# Mutations in a minibinder against UPF0102 protein JF887_12635

## Starting design

The starting design is a helical minibinder of 76 residues, modeled against the UPF0102 protein JF887_12635. The target sequence shown may be a single domain of that protein.

Target sequence: MRRPTTADHARRAPEALPPARPLRERVGHAGENAALNHLKDQGFRILARDWRSRIGQIDIVAEDGETLVIVEVKARRGVAFGLPEEAVDARKRQKLRLLLETYRSATRRQKQPCRIDVLGLLLDNHLAVTRCEHIRDAVSDS

Starting binder sequence: MVEEVREQIREWTEELRELIDEYRDAVREYRRAVRRGESRQTIRLYRQYVRFYRQDIREAQARIAILIILLIILLA

Computed backbone of the complex, before any changes:
């Protein structure tokens, strides 16, 4: 008999059908799917999505030619004044640098050139992408 | 104005609580990385990550202190 783990969340799924995902979660999924499509259209090779570690997760891991790229996806709904690709604060930037290093070490890619991109997405009320801004090398070591 | 200051104190107190919890997690992961003998670069990144949490905690504490002083002045 398998012992309960984090997967106990699935055991709490209620009825014959799983409940509909909350709107915020659906926005996140739509944004991530749109980001994947954008990256594939740009010729990136997708290596992983939702890659988890003890310190957090990476939304998308990809390759742009020889370069290893981790992509932070920022999606929101509405007609916001600007795109959601706003600069990340210093702590979040450091977390992303640490996540990149953790991924490189875990997959033995320490010699591969790498960078961190931010992909800002604006979605309408139907979760269709109305604007996409891809900021390459958004988190530098400087 | 009194109501707004009280609300800000509550919001920053909750933010501080979350920062402290996350700081403890970051310290735990840093110590784990040291024990596992992870690379010098990884240890440096962890150390700086923990330092950013300490800075944010100090800033939240200072902001709460300022708001409490303001509240005392407003209630006098």
């Amino acid at each position: 008999m398998r012992r309960p783990t984090t997967a106990d969340h699935a055991r709490r799924a209620p009825e014959a059908l799983p409940p509909a995902r909350p709107l915020r979660e659906r926005v996140g999924h739509a944004g991530e799917n749109a980001a994947l499509n954008h990256l594939k259209d740009q010729g990136f090779r997708i290596l992983a999505r939702d890659w988890r570690s003890r310190i957090g997760q990476i939304d998308i891991v990809a390759e742009d030619g020889e370069t290893l790229v981790i992509v932070e996806v920022k999606a929101r709904r509405g007609v916001a004044f600007g795109l959601p690709e706003e600069a990340v604060d210093a702590r979040k930037r450091q977390k992303l640098r640490l996540l990149l290093e953790t991924y490189r070490s875990a997959t033995r890619r320490q010699k591969q050139p790498c960078r961190i991109d931010v992909l800002g997405l604006l979605l309408d009320n139907h979760l269709a992408v109305t604007r996409c801004e891809h900021i390459r090398d958004a988190v530098s070591d400087s | 104005m009194v109501e707004e200051v009280r609300e800000q104190i509550r919001e920053w107190t909750e933010e501080l609580r979350e920062l402290i919890d996350e700081y403890r997690d970051a310290v735990r992961e840093y110590r784990r990385a040291v024990r596992r003998g992870e690379s010098r670069q990884t240890i440096r990144l962890y150390r700086q990550y923990v330092r950013f949490y300490r800075q944010d905690i100090r800033e939240a504490q200072a902001r709460i202190a300022i708001l409490i002083i303001l509240l005392i002045i407003l209630l006098a």

All structures and effects on binding described here are computed, and none has been tested by experiment.

The binder's second helix lies along a helical stretch of the target running from Ala90 to Glu101. Binder Leu45 rests against target Arg97, Leu98 and Glu101 and makes a backbone hydrogen bond to Gln94. Binder Tyr46 covers target Ile55 and Leu98, while binder Tyr49 meets Arg91, Gln94, Lys95 and Leu98. Binder Gln48 and Phe52 also touch target Gln94, with Phe52 extending to Ala90 and Arg91. Binder Tyr53 lies against that arginine, and binder Asp56 forms a salt bridge with it.

From the first helix, binder Glu29 contacts the target loop residues Arg54 and Ile55, and binder Arg32 sits beside the similarly charged Arg54. Each round makes one mutation in the running best, which is initially this design.

## Round 1: Q41R

The predicted affinity of the Q41R variant comes out ahead of the starting design. Binder Gln41, in the second helix, only grazes target Glu101. The longer, positively charged arginine forms a salt bridge with it, although it also approaches target Arg104. Elsewhere, binder Tyr53 gains a hydrogen bond to target Arg91. Either new contact could contribute in this background, and the round does not separate them. Q41R is carried forward.

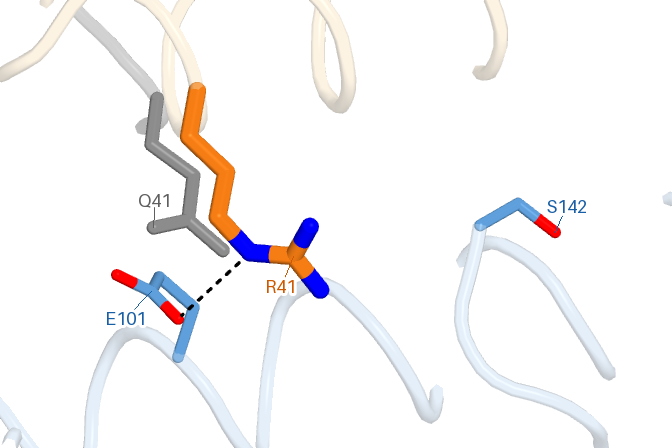
Q41R beside target Glu101 and Ser142, with the old side chain in gray, the new one in orange and target residues in blue. Each close-up shows one of several predicted models, with close polar atoms joined by dashes; the discussion ignores those that don't recur across predictions.

## Round 2: Y46N

Modeling places Y46N far below the running best. Binder Tyr46, in the second helix, lays its ring against target Ile55 and Leu98. With asparagine there, no reliable binding arrangement emerges, so the new contacts are unknown. A short polar amide is probably a poor cover for these hydrophobic side chains. Tyr46 stays.

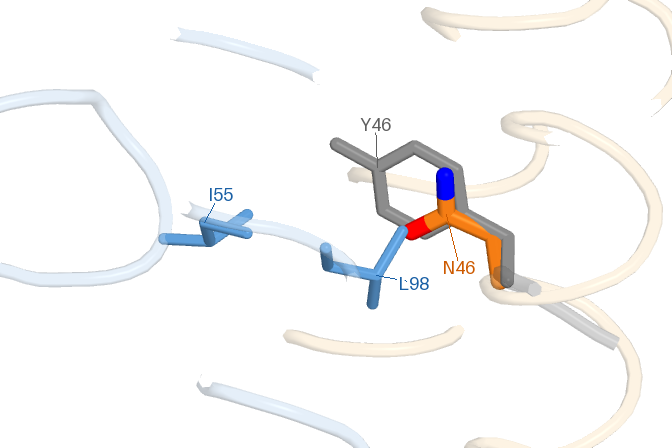
Y46N with target Ile55 and Leu98, the variant superimposed on the earlier design's pose.

## Round 3: Y49W

For Y49W, the computed binding is essentially unchanged. In the middle of the interface, binder Tyr49 touches target Arg91, Gln94, Lys95 and Leu98. Tryptophan keeps the last three and trades Arg91 for Ile55, while binder Tyr53 loses its hydrogen bond to Arg91. The site appears to accept another large aromatic ring, with gains and losses roughly balanced. The running best keeps Tyr49.

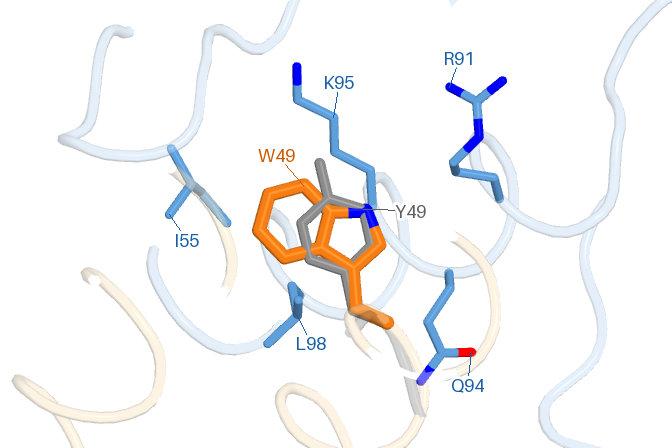
Y49W among target Ile55, Arg91, Gln94, Lys95 and Leu98.

## Round 4: Y49H

Y49H sends predicted binding sharply downward. The tyrosine's contacts with target Arg91, Gln94, Lys95 and Leu98 give way to a complex that cannot be modeled with confidence. Histidine is aromatic, but it is smaller and more polar than tyrosine or tryptophan. This suggests that the position needs a broad nonpolar face. The mutation is dropped.

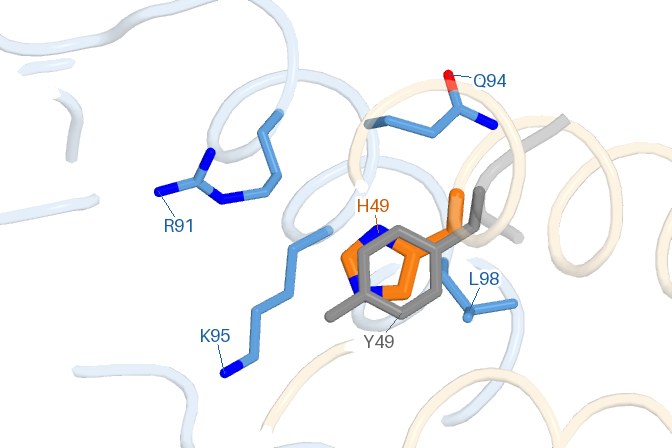
Y49H with target Arg91, Gln94, Lys95 and Leu98.

## Round 5: Y53W

The computed outcome of Y53W is strongly negative for binding. Binder Tyr53, farther along the second helix, lies against target Arg91 and hydrogen-bonds to it. Tryptophan keeps the packing but not the bond. The binder also shifts on the target, and its Glu22 loses a salt bridge that it makes with Arg91 in the running best. The bulkier ring may crowd the arginine and its partners. Y53W is not kept.

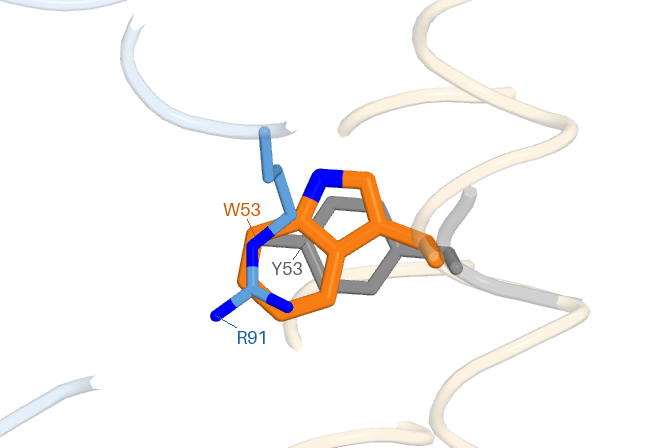
Y53W next to target Arg91, with the old binder superimposed on the new pose.

## Round 6: Y46R

The Y46R variant's expected grip on the target is much looser than that of the running best. The tyrosine ring against target Ile55 and Leu98 is gone, and the model finds no dependable placement for the binder. Arginine is long but charged. Since asparagine fares similarly, the likely requirement is a hydrophobic surface, which length alone does not supply. Tyr46 is retained.

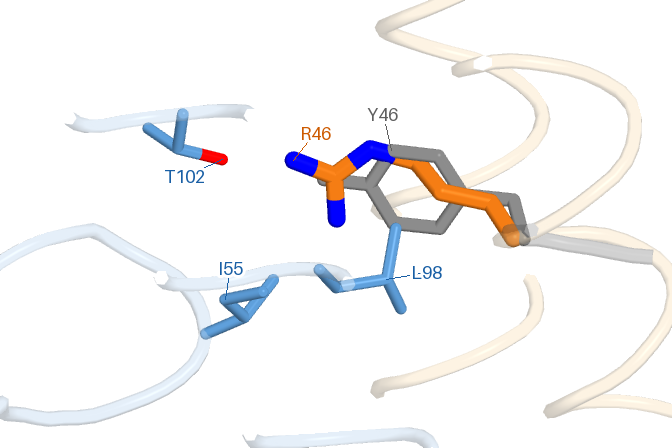
Y46R with target Ile55, Leu98 and Thr102, the variant overlaid on the earlier design's pose.

## Round 7: R41Y

Set against the running best, the predicted affinity of R41Y falls far behind. Tyrosine still touches target Glu101 but cannot reproduce the arginine's salt bridge. The binder moves, and the distant bridge between its Glu22 and target Arg91 disappears. A rigid ring may fit poorly at this charged edge and disturb the whole interface. Arg41 remains.

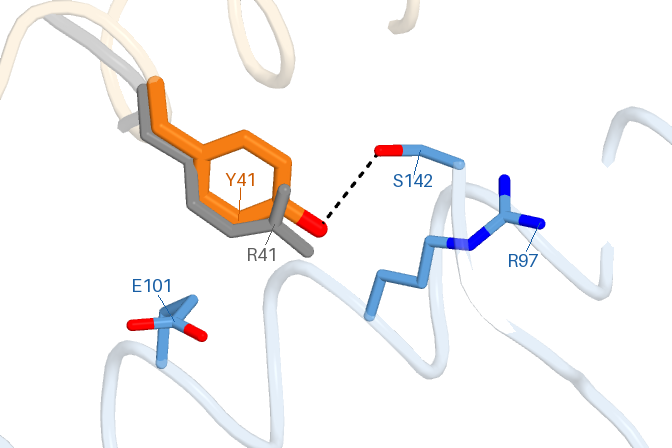
R41Y near target Arg97, Glu101 and Ser142, with the old binder overlaid on the new pose.

## Round 8: T42L

The calculations put T42L above the running best. Binder Thr42, in the second helix, makes only marginal contact with target Leu98 and Glu101, whereas leucine settles against Glu101. Its longer nonpolar side chain plausibly covers the carbon portion of the glutamate, and leucine also generally suits a helix better than threonine. T42L joins Q41R in the running best.

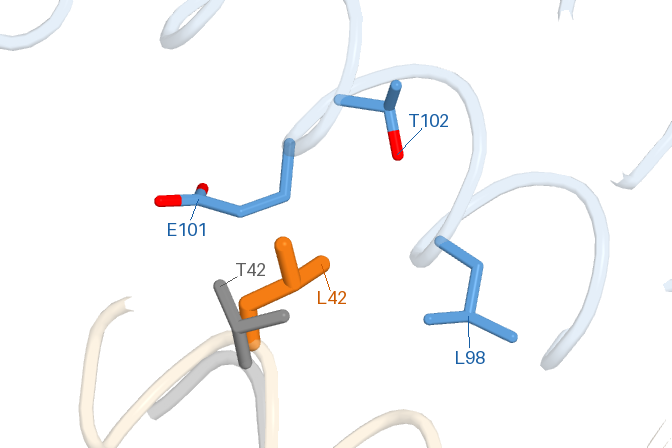
T42L beside target Leu98, Glu101 and Thr102.

## Round 9: E22A

With E22A, modeled binding decreases. Binder Glu22, in the first helix, only brushes target Arg91 in the current model, and alanine makes no persistent contact with the target. So light a contact does not fully explain the loss. However, Glu22 forms a salt bridge with Arg91 in earlier models, so a negative charge nearby probably helps. Glu22 is kept.

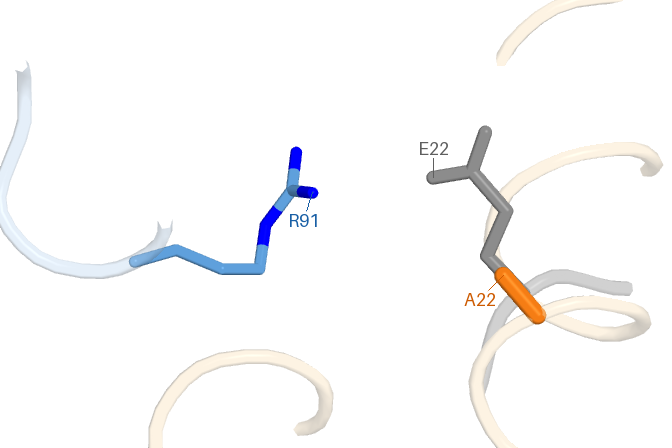
E22A with target Arg91.

## Round 10: Y53I

Y53I moves predicted binding upward. Binder Tyr53 now touches target Arg91 without a hydrogen bond, and isoleucine preserves that packing. Around it, binder Glu15 gains a salt bridge with Arg91 and binder Leu19 comes into contact with it, while binder Tyr49 no longer reaches it.

Together with the tryptophan result, this suggests that a compact hydrophobic residue leaves room for the arginine to engage the binder's first helix. The tyrosine hydroxyl appears dispensable. Y53I is carried forward with Q41R and T42L.

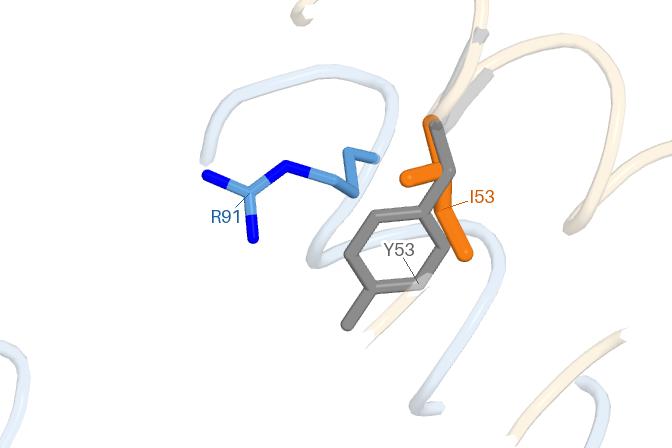
Y53I against target Arg91, with the old binder superimposed on the new pose.

## Round 11: R41Q

The computed effect of R41Q on binding is about neutral. In the running best, binder Arg41 forms salt bridges with target Glu101 and Asp141 while lying close to the positive Arg104. Glutamine gives up both the attraction and the repulsion but still rests on Glu101.

The advantage of arginine in round 1 therefore does not recur once Leu42 and Ile53 are present. The neighboring leucine's contact with Glu101 may make it less important. Arg41 stays in the running best.

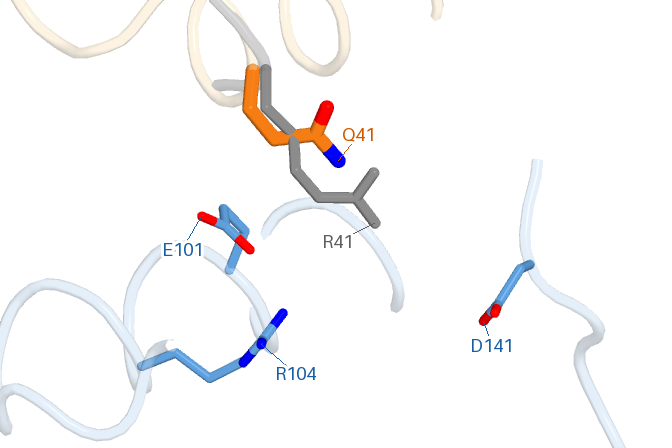
R41Q with target Glu101, Arg104 and Asp141.

## Round 12: E18N

In the model, the E18N variant holds the target about as tightly as before. Neither glutamate nor asparagine at this position in the binder's first helix makes a lasting contact with the target. That is consistent with the charge being unimportant here, unlike at position 22. The mutation is not adopted.

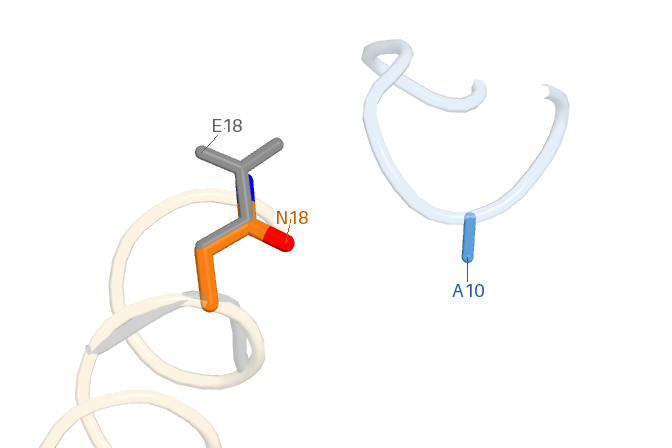
E18N with target Ala10, the old binder overlaid on the new pose.

## Round 13: D56E

The expected affinity of D56E comes out behind the running best. Binder Asp56, in the second helix, lies against target Arg91 and forms a salt bridge with it, despite the nearby negative charge of target Asp89. Glutamate keeps both Arg91 interactions and is no longer close to Asp89, but the backbone hydrogen bond from binder Leu45 to target Gln94 is lost. The local contacts do not explain the decline, though the extra length may alter how the helix is seated. Asp56 is retained.

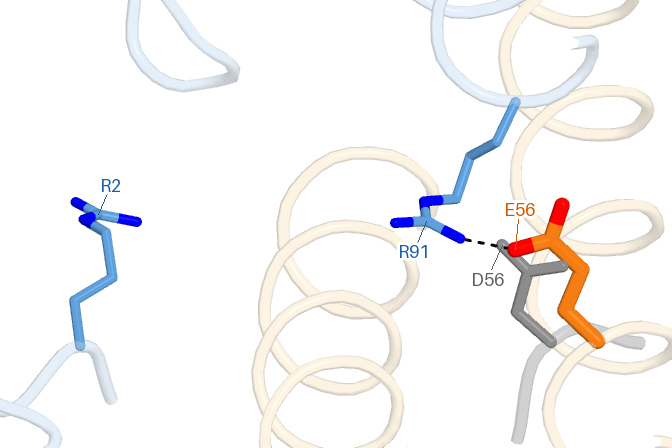
D56E with target Arg2 and Arg91.

## Round 14: R41N

Modeling leaves R41N roughly level with the running best. The short asparagine scarcely reaches target Glu101, and it has neither the arginine's salt bridges to Glu101 and Asp141 nor its repulsion from Arg104. As with glutamine, losing those bridges costs little in this background. The large penalty for tyrosine thus more likely reflects shape than missing charge, although it arose in an earlier design. The running best is unchanged.

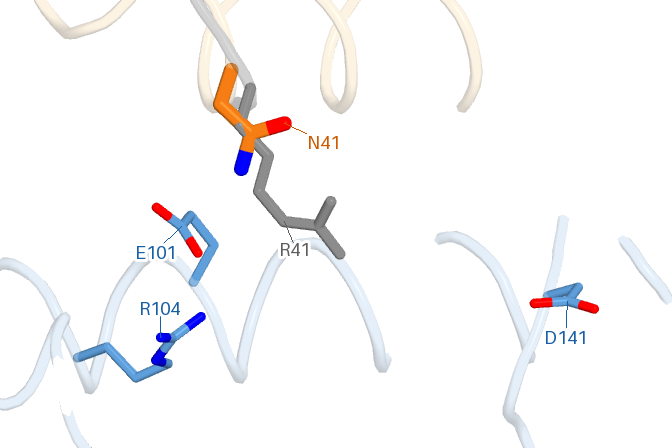
R41N near target Glu101, Arg104 and Asp141.

## Round 15: R32Y

R32Y produces no clear change in predicted binding. Binder Arg32, in the first helix, touches target Arg54, bringing positive charges together. Tyrosine removes the repulsion but also most of the contact. These effects may cancel, or the position may simply contribute little. Arg32 stays.

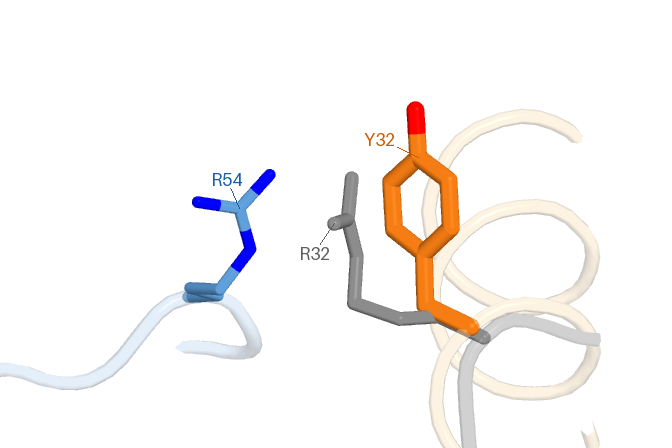
R32Y beside target Arg54.

## Round 16: Y49S

Y49S drives computed binding steeply downward. Binder Tyr49 lies against target Gln94, Lys95 and Leu98, while serine only skims Gln94 and Leu98 and loses Lys95. The small polar side chain probably leaves a gap in the center of the interface. This agrees with the loss for histidine and the tolerance of tryptophan. Tyr49 is kept.

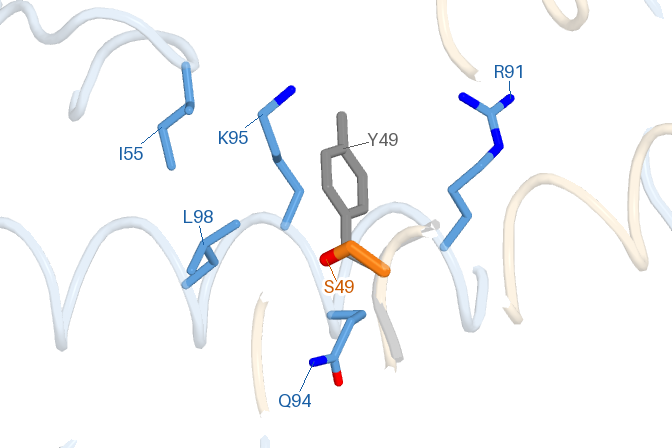
Y49S among target Ile55, Arg91, Gln94, Lys95 and Leu98.

## Final design

The best design overall carries Q41R, T42L and Y53I. It is predicted to bind far better than the starting design, and its interface is modeled with confidence.

Final binder sequence: MVEEVREQIREWTEELRELIDEYRDAVREYRRAVRRGESRRLIRLYRQYVRFIRQDIREAQARIAILIILLIILLA

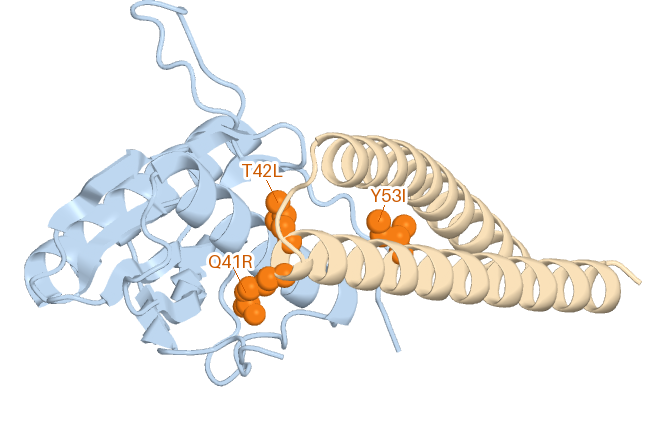
The whole final complex, with the target in pale blue, the binder in pale orange and the side chains that differ from the start as orange spheres.

## What the target wants from a binder

The predictions favor large aromatic side chains over the target surface formed by Ile55, Gln94, Lys95 and Leu98. That means tyrosine at binder position 46, and tyrosine or tryptophan at 49. Asparagine or arginine at 46, and histidine or serine at 49, bring large predicted losses. Binder Leu45, Gln48 and Phe52 complete this face, although their importance is untested.

Around target Arg91, the models favor a combination of acidic and nonpolar partners. Binder Glu15, Glu22 and Asp56 form salt bridges with it in the final design, while Leu19, Phe52 and Ile53 lie against it. Compact isoleucine is preferred at 53, and bulky tryptophan is the substitution to avoid. Replacing Glu22 with alanine or lengthening Asp56 to glutamate also weakens computed binding.

Near target Glu101, the predictions favor leucine over threonine at binder position 42. With Leu42 and Ile53 in place, arginine, glutamine and asparagine serve about equally at 41, whereas tyrosine is strongly disfavored in the earlier design where it appears. Binder positions 18 and 32 each tolerate the one substitution tried.